# Nanobody variants against an Agathobacter PemK/MazF family toxin

Target, a type II toxin-antitoxin system toxin or one domain of it: MKGGEMDKIFKLNKGDIIYVDLGHHSDSSVQSGKRPCVVVSCDTDNNINGNPIVNVCPCTTKYEKKKRRTHVLLREDDVEGYLMKASLILVEQLVPVDKKMIVGKTGRIISRDVMDRIDKAIQYRFALI

Starting nanobody (VHH): QVKLEESGGGSVQAGGSLRLSCAASGHISSYDAMGWFRQVPGKEREGVARIRFDDGKTWYADSVRDRFTISQDNAKNTVYLQMNSLKLEDTAIYYCTLMEADPEGIVVIPDVWGQGTQVTVSS

Residues are numbered sequentially along each chain, not by an antibody scheme. All structures and binding effects described here were computed, and none was measured.

The site combined target strands bearing Tyr19, Arg35, Pro36, Thr60 and Thr106 with loops bearing Phe10, Thr61 and Gly81 through Lys85. In the starting model, the binder's CDR3 lay across the strands, with Glu104 forming a salt bridge to target Arg35 and Ile106, Val107 and Ile109 making nonpolar contacts. Binder Phe37, Arg50, Val108 and Pro110 gathered around target Tyr82, while framework Glu44 paired with target Lys105.

## Val108→Pro

This CDR3 swap was predicted to weaken binding. Val108 had rested against target Tyr82, whereas the proline variant could not be placed reliably on the target. Proline restricts the backbone and removes its amide hydrogen, which may have suited this loop poorly, at least with no other change.

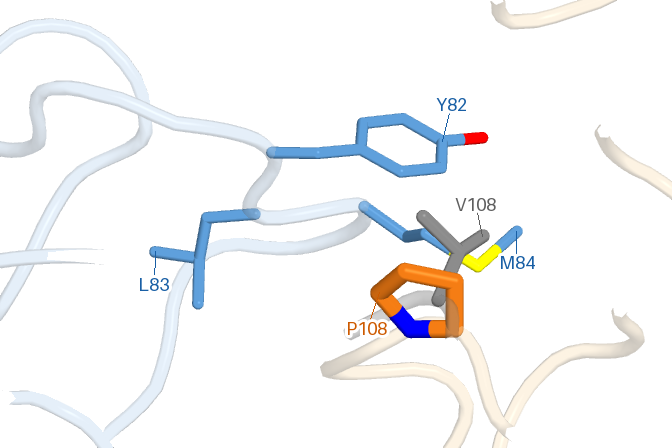
Val108→Pro beside target Tyr82, Leu83 and Met84, with the old side chain in gray, the new one in orange and target residues in blue. These views use one predicted model apiece and draw its polar contacts as dashes; a bond that most other predictions lack is treated as absent in the text.

## Ile109→Arg

With arginine at CDR3 position 109, predicted affinity decreased. Isoleucine had lain against target Tyr19, and the variant had no dependable binding geometry. A long, charged side chain was probably a poor substitute at this compact hydrophobic contact.

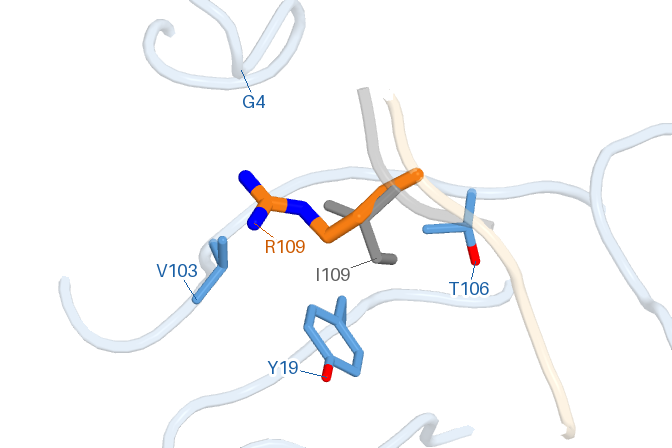
Ile109→Arg near target Tyr19, Val103 and Thr106.

## Phe53→Leu, Val108→Pro and Asp111→Ser

Together these swaps left predicted binding about the same, and they were not kept. Binder positions 53 (CDR2) and 111 (CDR3) made no lasting target contact before or after. Pro108 touched target Tyr82 and Met84 in a shifted pose, where binder Asp32 gained a contact with Met84 but Glu44 lost its salt bridge to target Lys105. The contacts did not show why proline was tolerated in this company.

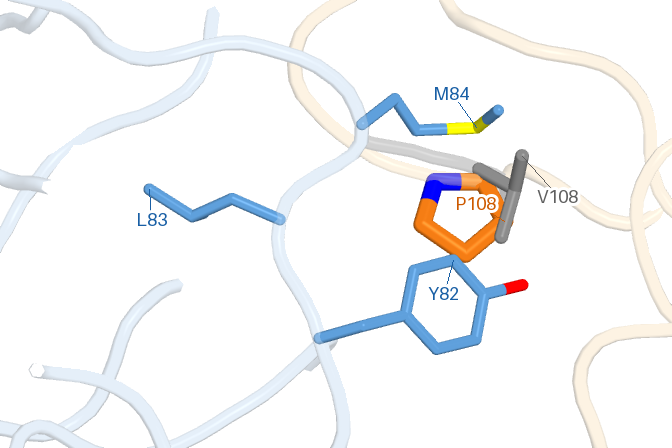
Val108→Pro with target Tyr82, Leu83 and Met84.

## Arg50→Ile, Trp59→Leu and Glu104→Trp

This variant underperformed the starting design in silico, and its placement was uncertain. In CDR2, Arg50 had hydrogen-bonded to the backbone of target Gly81, and Trp59 had covered Glu80 and Gly81. In CDR3, Glu104 had paired with target Arg35 and hydrogen-bonded to Thr60 and Thr61. Tryptophan cannot reproduce that charged network, though no single swap could be blamed.

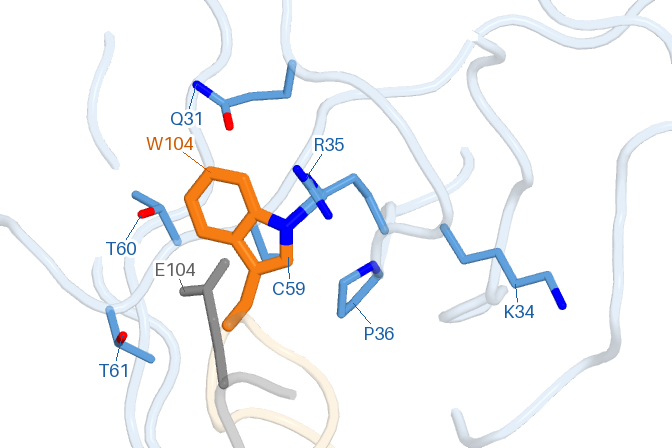
Glu104→Trp among target Arg35, Thr60, Thr61 and their neighbours.

## Val108→Gln

Glutamine at position 108 was predicted to improve binding, and this became the best design so far. It kept valine's contact with target Tyr82 and also reached Met84. Binder Ala101 and Ile106 gained contacts with target Met84 and Leu83, respectively. Meanwhile the binder lost its Phe37 contact with Tyr82, its Arg50 hydrogen bond to Gly81 and its Lys57 salt bridge to Glu76.

A longer, flexible side chain may have helped CDR3 settle along this target loop. Reaching Met84 was probably not the whole explanation, since Pro108 had done so too.

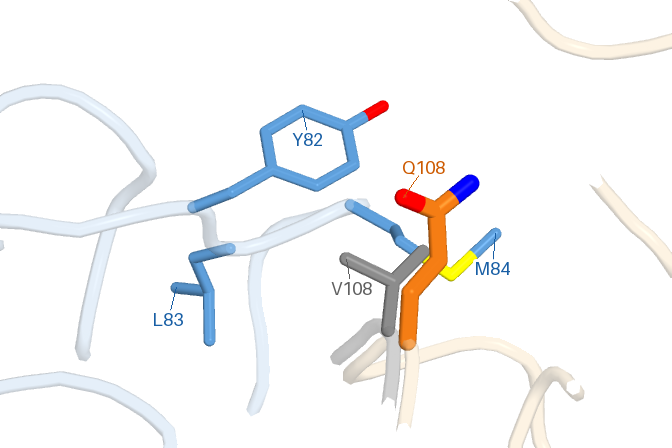
Val108→Gln alongside target Tyr82, Leu83 and Met84.

## Trp59→His

Predicted affinity increased with this CDR2 swap, so His59 joined Gln108 in the best design so far. Tryptophan had touched target Gly81 and Tyr82, while histidine lay against Tyr82 alone. The gain was not evident from the contacts, but a smaller, polar aromatic ring may have fitted more comfortably beside the tyrosine.

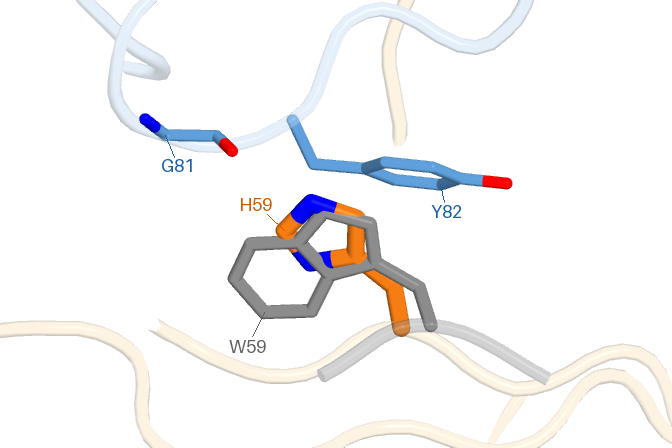
Trp59→His next to target Gly81 and Tyr82.

## Phe53→Leu

Tried alone, this swap made no appreciable difference to predicted binding, and Phe53 stayed. Neither side chain at this CDR2 position engaged the target consistently, which fitted the neutral result.

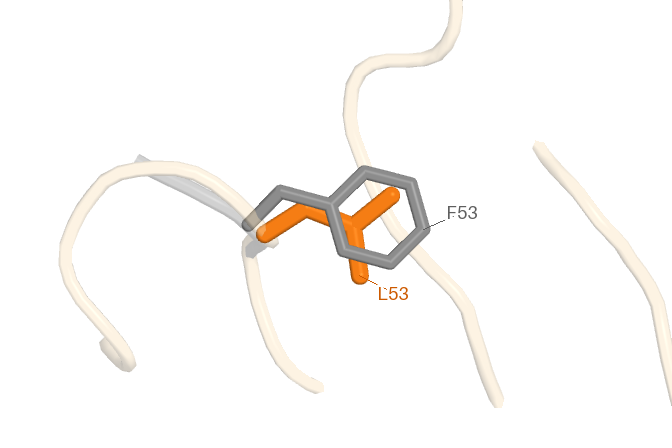
Phe53→Leu, with no target residue close enough to be drawn.

## Gln108→Tyr, Ile109→Leu and Val112→Leu

These CDR3 swaps were predicted to impair binding severely. Tyr108 retained contact with target Tyr82 and Met84 and added a backbone hydrogen bond to Tyr82. Leu109 still met target Tyr19, and Leu112 lost valine's marginal contact with target Met1.

The pose shifted, restoring the starting contacts of binder Phe37, Arg50 and Lys57. In exchange, His59 left target Tyr82, Ile106 left Leu83, and Glu104 lost its backbone hydrogen bond to Lys85. This variant alone could not show which swap was responsible.

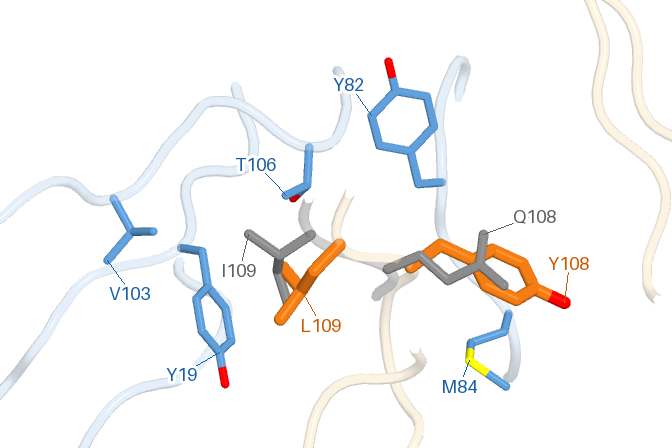
Gln108→Tyr and Ile109→Leu with target Tyr19, Tyr82, Met84, Val103 and Thr106.

## His59→Leu

The Leu59 variant was predicted to bind far worse than the best design so far. Histidine had sat against target Tyr82, and without it no convincing complex emerged. Since tryptophan and histidine had both supported a defined pose, a flat aromatic ring seemed to suit this CDR2 position better than a branched aliphatic chain.

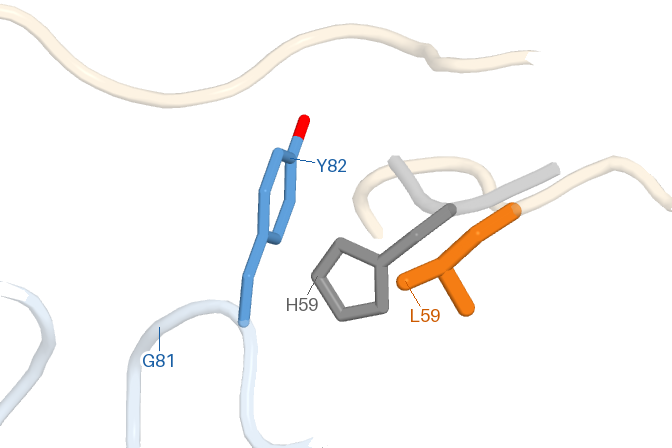
His59→Leu near target Gly81 and Tyr82.

## Met99→Leu

Predicted affinity was essentially unchanged by this conservative CDR3 swap, which was not adopted here. Neither methionine nor leucine held a contact with the target.

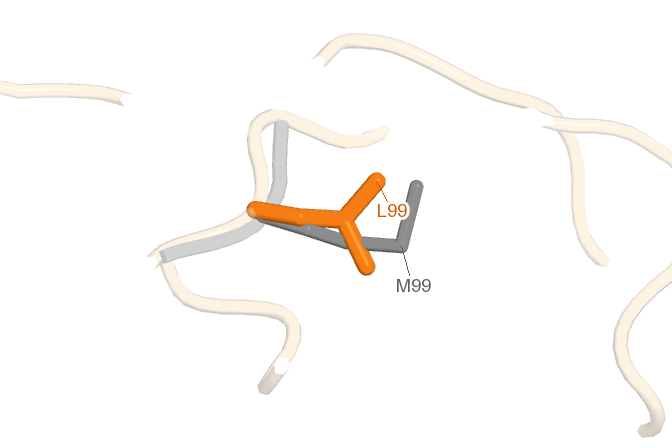
Met99→Leu, with no target residue within drawing range.

## Asp32→Ala

Alanine at this CDR1 position was predicted to weaken binding greatly, and left the pose unresolved. Asp32 had only grazed target Met84, too little to explain the loss. Its carboxylate may have helped organize the binder's own loops.

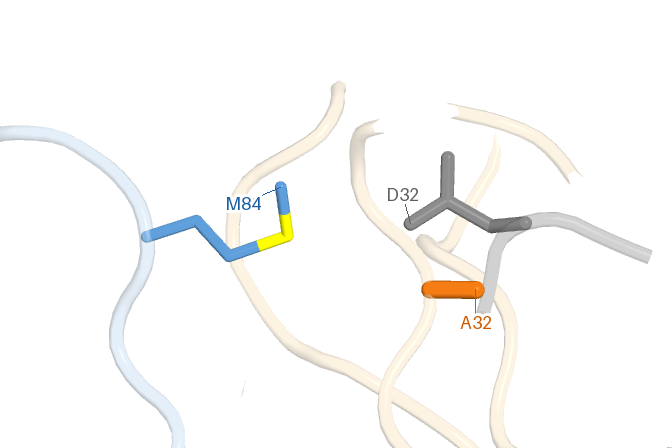
Asp32→Ala beside target Met84.

## Ala101→Arg, Ile106→Trp and Ile109→Met

This CDR3 combination underperformed badly in silico, with no trustworthy pose. Ala101 had touched target Met84, and Ile109 had touched Tyr19. Ile106 had nestled among target Pro36, Cys59, Thr60, Thr61, Leu83 and Ser87, with a backbone hydrogen bond to Met84. Tryptophan there or arginine at 101 could have crowded the interface, but the effects were not separated.

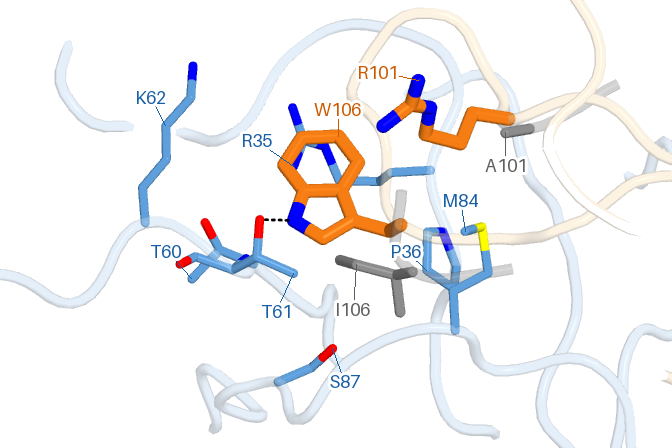
Ile106→Trp and Ala101→Arg amid target Arg35, Pro36, Thr60, Thr61, Met84 and Ser87.

## Ile109→Ala

Shortening residue 109 to alanine sharply decreased predicted affinity. The variant found no reliable seat on the target. A methyl group probably could not supply the nonpolar surface that isoleucine had presented to target Tyr19.

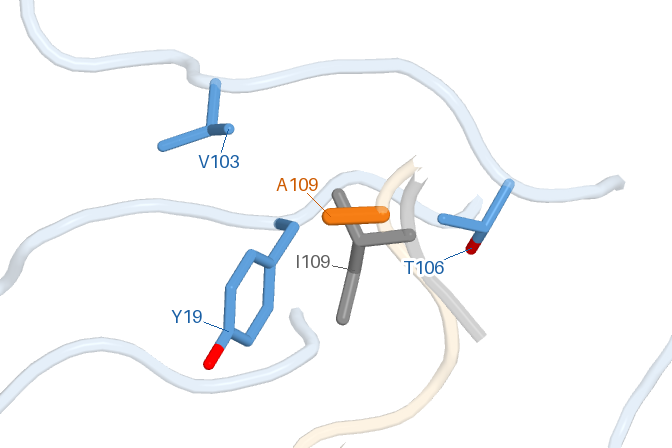
Ile109→Ala laid onto the earlier design's pose, with target Tyr19, Val103 and Thr106.

## Ile109→Leu

Leucine alone at 109 was predicted to bind much worse. It kept the contact with target Tyr19 and added one with Met1, but binder His59 and Gln108 both lost Tyr82. The starting contacts of Phe37, Arg50 and Lys57 returned, as in the earlier Leu109 variant, whose decline this swap may have been enough to cause.

Leucine and isoleucine are equal in size and similarly hydrophobic. Isoleucine's branch next to the backbone therefore seemed important, perhaps for holding CDR3 in shape.

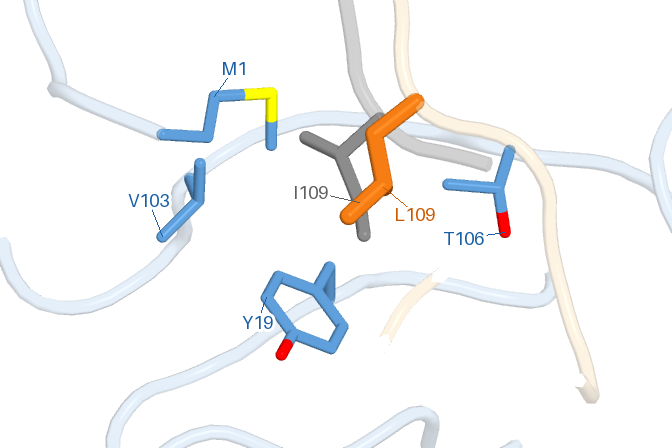
Ile109→Leu with target Met1, Tyr19, Val103 and Thr106.

## Ala101→Pro, Gly105→Ser and Ile109→Asp

Predicted affinity fell steeply with these CDR3 swaps, and the binder's position became uncertain. Ala101 had contacted target Met84, Gly105 had brushed Met84 and Lys85, and Ile109 had contacted Tyr19. Aspartate put a charge where every isoleucine replacement had fared poorly. Adding proline and removing glycine could also have strained the loop, so the cause remained open.

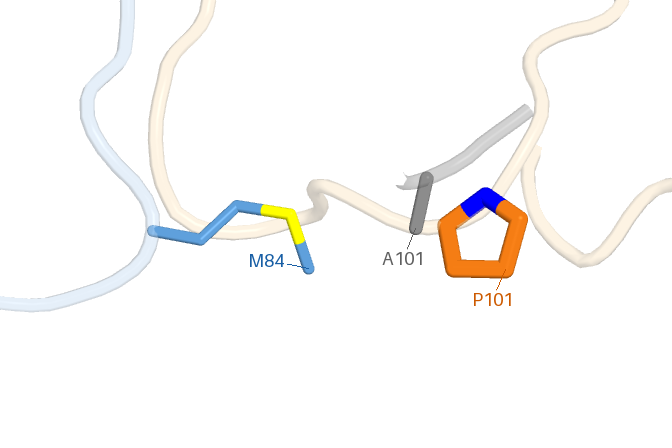
Ala101→Pro laid onto the earlier design's pose, near target Met84.

## Asp54→Ser, Met99→Leu and Asp111→Ser

This combination was predicted to strengthen binding, and all three swaps were kept. Binder positions 54 (CDR2) and 99 (CDR3) had no persistent target contact in either form. Asp111 had formed a salt bridge with target Lys2, whereas Ser111 only skimmed Glu5. Binder Ala101 also lost its contact with target Met84.

These contacts did not account for the gain. Met99→Leu had been neutral alone, so removing negative charge may have helped, but neither serine was tested by itself.

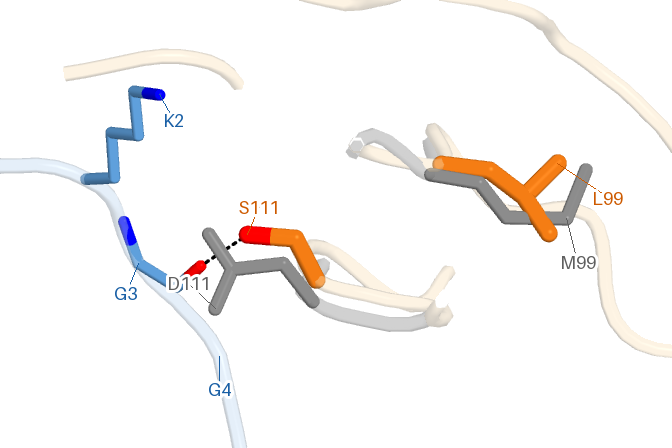
Asp111→Ser and Met99→Leu, with target Lys2, Gly3 and Gly4.

## The final design

The last variant was the best overall, carrying Asp54→Ser, Trp59→His, Met99→Leu, Val108→Gln and Asp111→Ser. It was predicted to bind far better than the starting nanobody, and its interface was modelled with confidence.

Final sequence: QVKLEESGGGSVQAGGSLRLSCAASGHISSYDAMGWFRQVPGKEREGVARIRFSDGKTHYADSVRDRFTISQDNAKNTVYLQMNSLKLEDTAIYYCTLLEADPEGIVQIPSVWGQGTQVTVSS

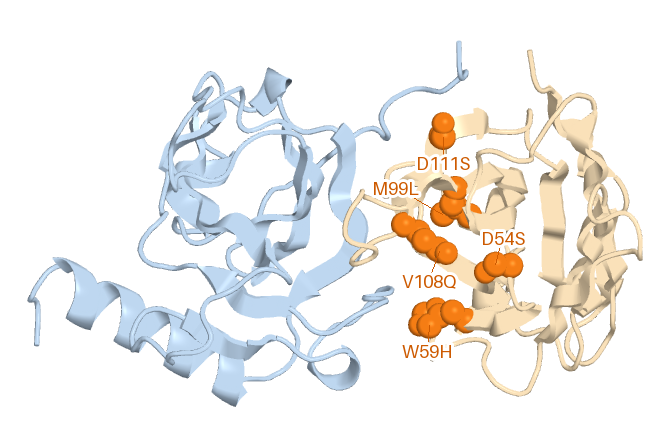
The whole final complex, with the target in pale blue, the binder in pale orange and side chains that differ from the start as orange spheres.

## What this target wants from a binder

The predictions favored a CDR3 with compact hydrophobic residues on the target's strands. The clearest requirement was binder Ile109 against target Tyr19, where arginine, alanine and even leucine lowered predicted affinity. Binder Ile106 and Val107 covered target Pro36 and its surroundings.

At the target's Gly81–Met84 loop, the models favored Gln108 across Tyr82 and Met84, and a small aromatic residue at binder position 59. In the final model, His59 lay against Tyr82, as did Arg50, and hydrogen-bonded to the backbone of Gly81.

Acidic binder residues supplied the polar anchors. Glu104 paired with target Arg35 and hydrogen-bonded to Thr60 and Thr61, while Glu44 paired with Lys105 and bonded to the backbone of Phe10 and Lys11. These glutamates, like Ile106 and Val107, were never swapped alone, so their importance was inferred from contacts.

The predictions argued against replacing Ile109, putting leucine at 59 or trimming Asp32 to alanine. Proline at 108 brought no predicted benefit, and bulky residues at 101, 104 and 106 appeared only in combinations that underperformed. Binder positions 53 and 99 tolerated leucine, and serines at 54 and 111 were favored as part of a combination.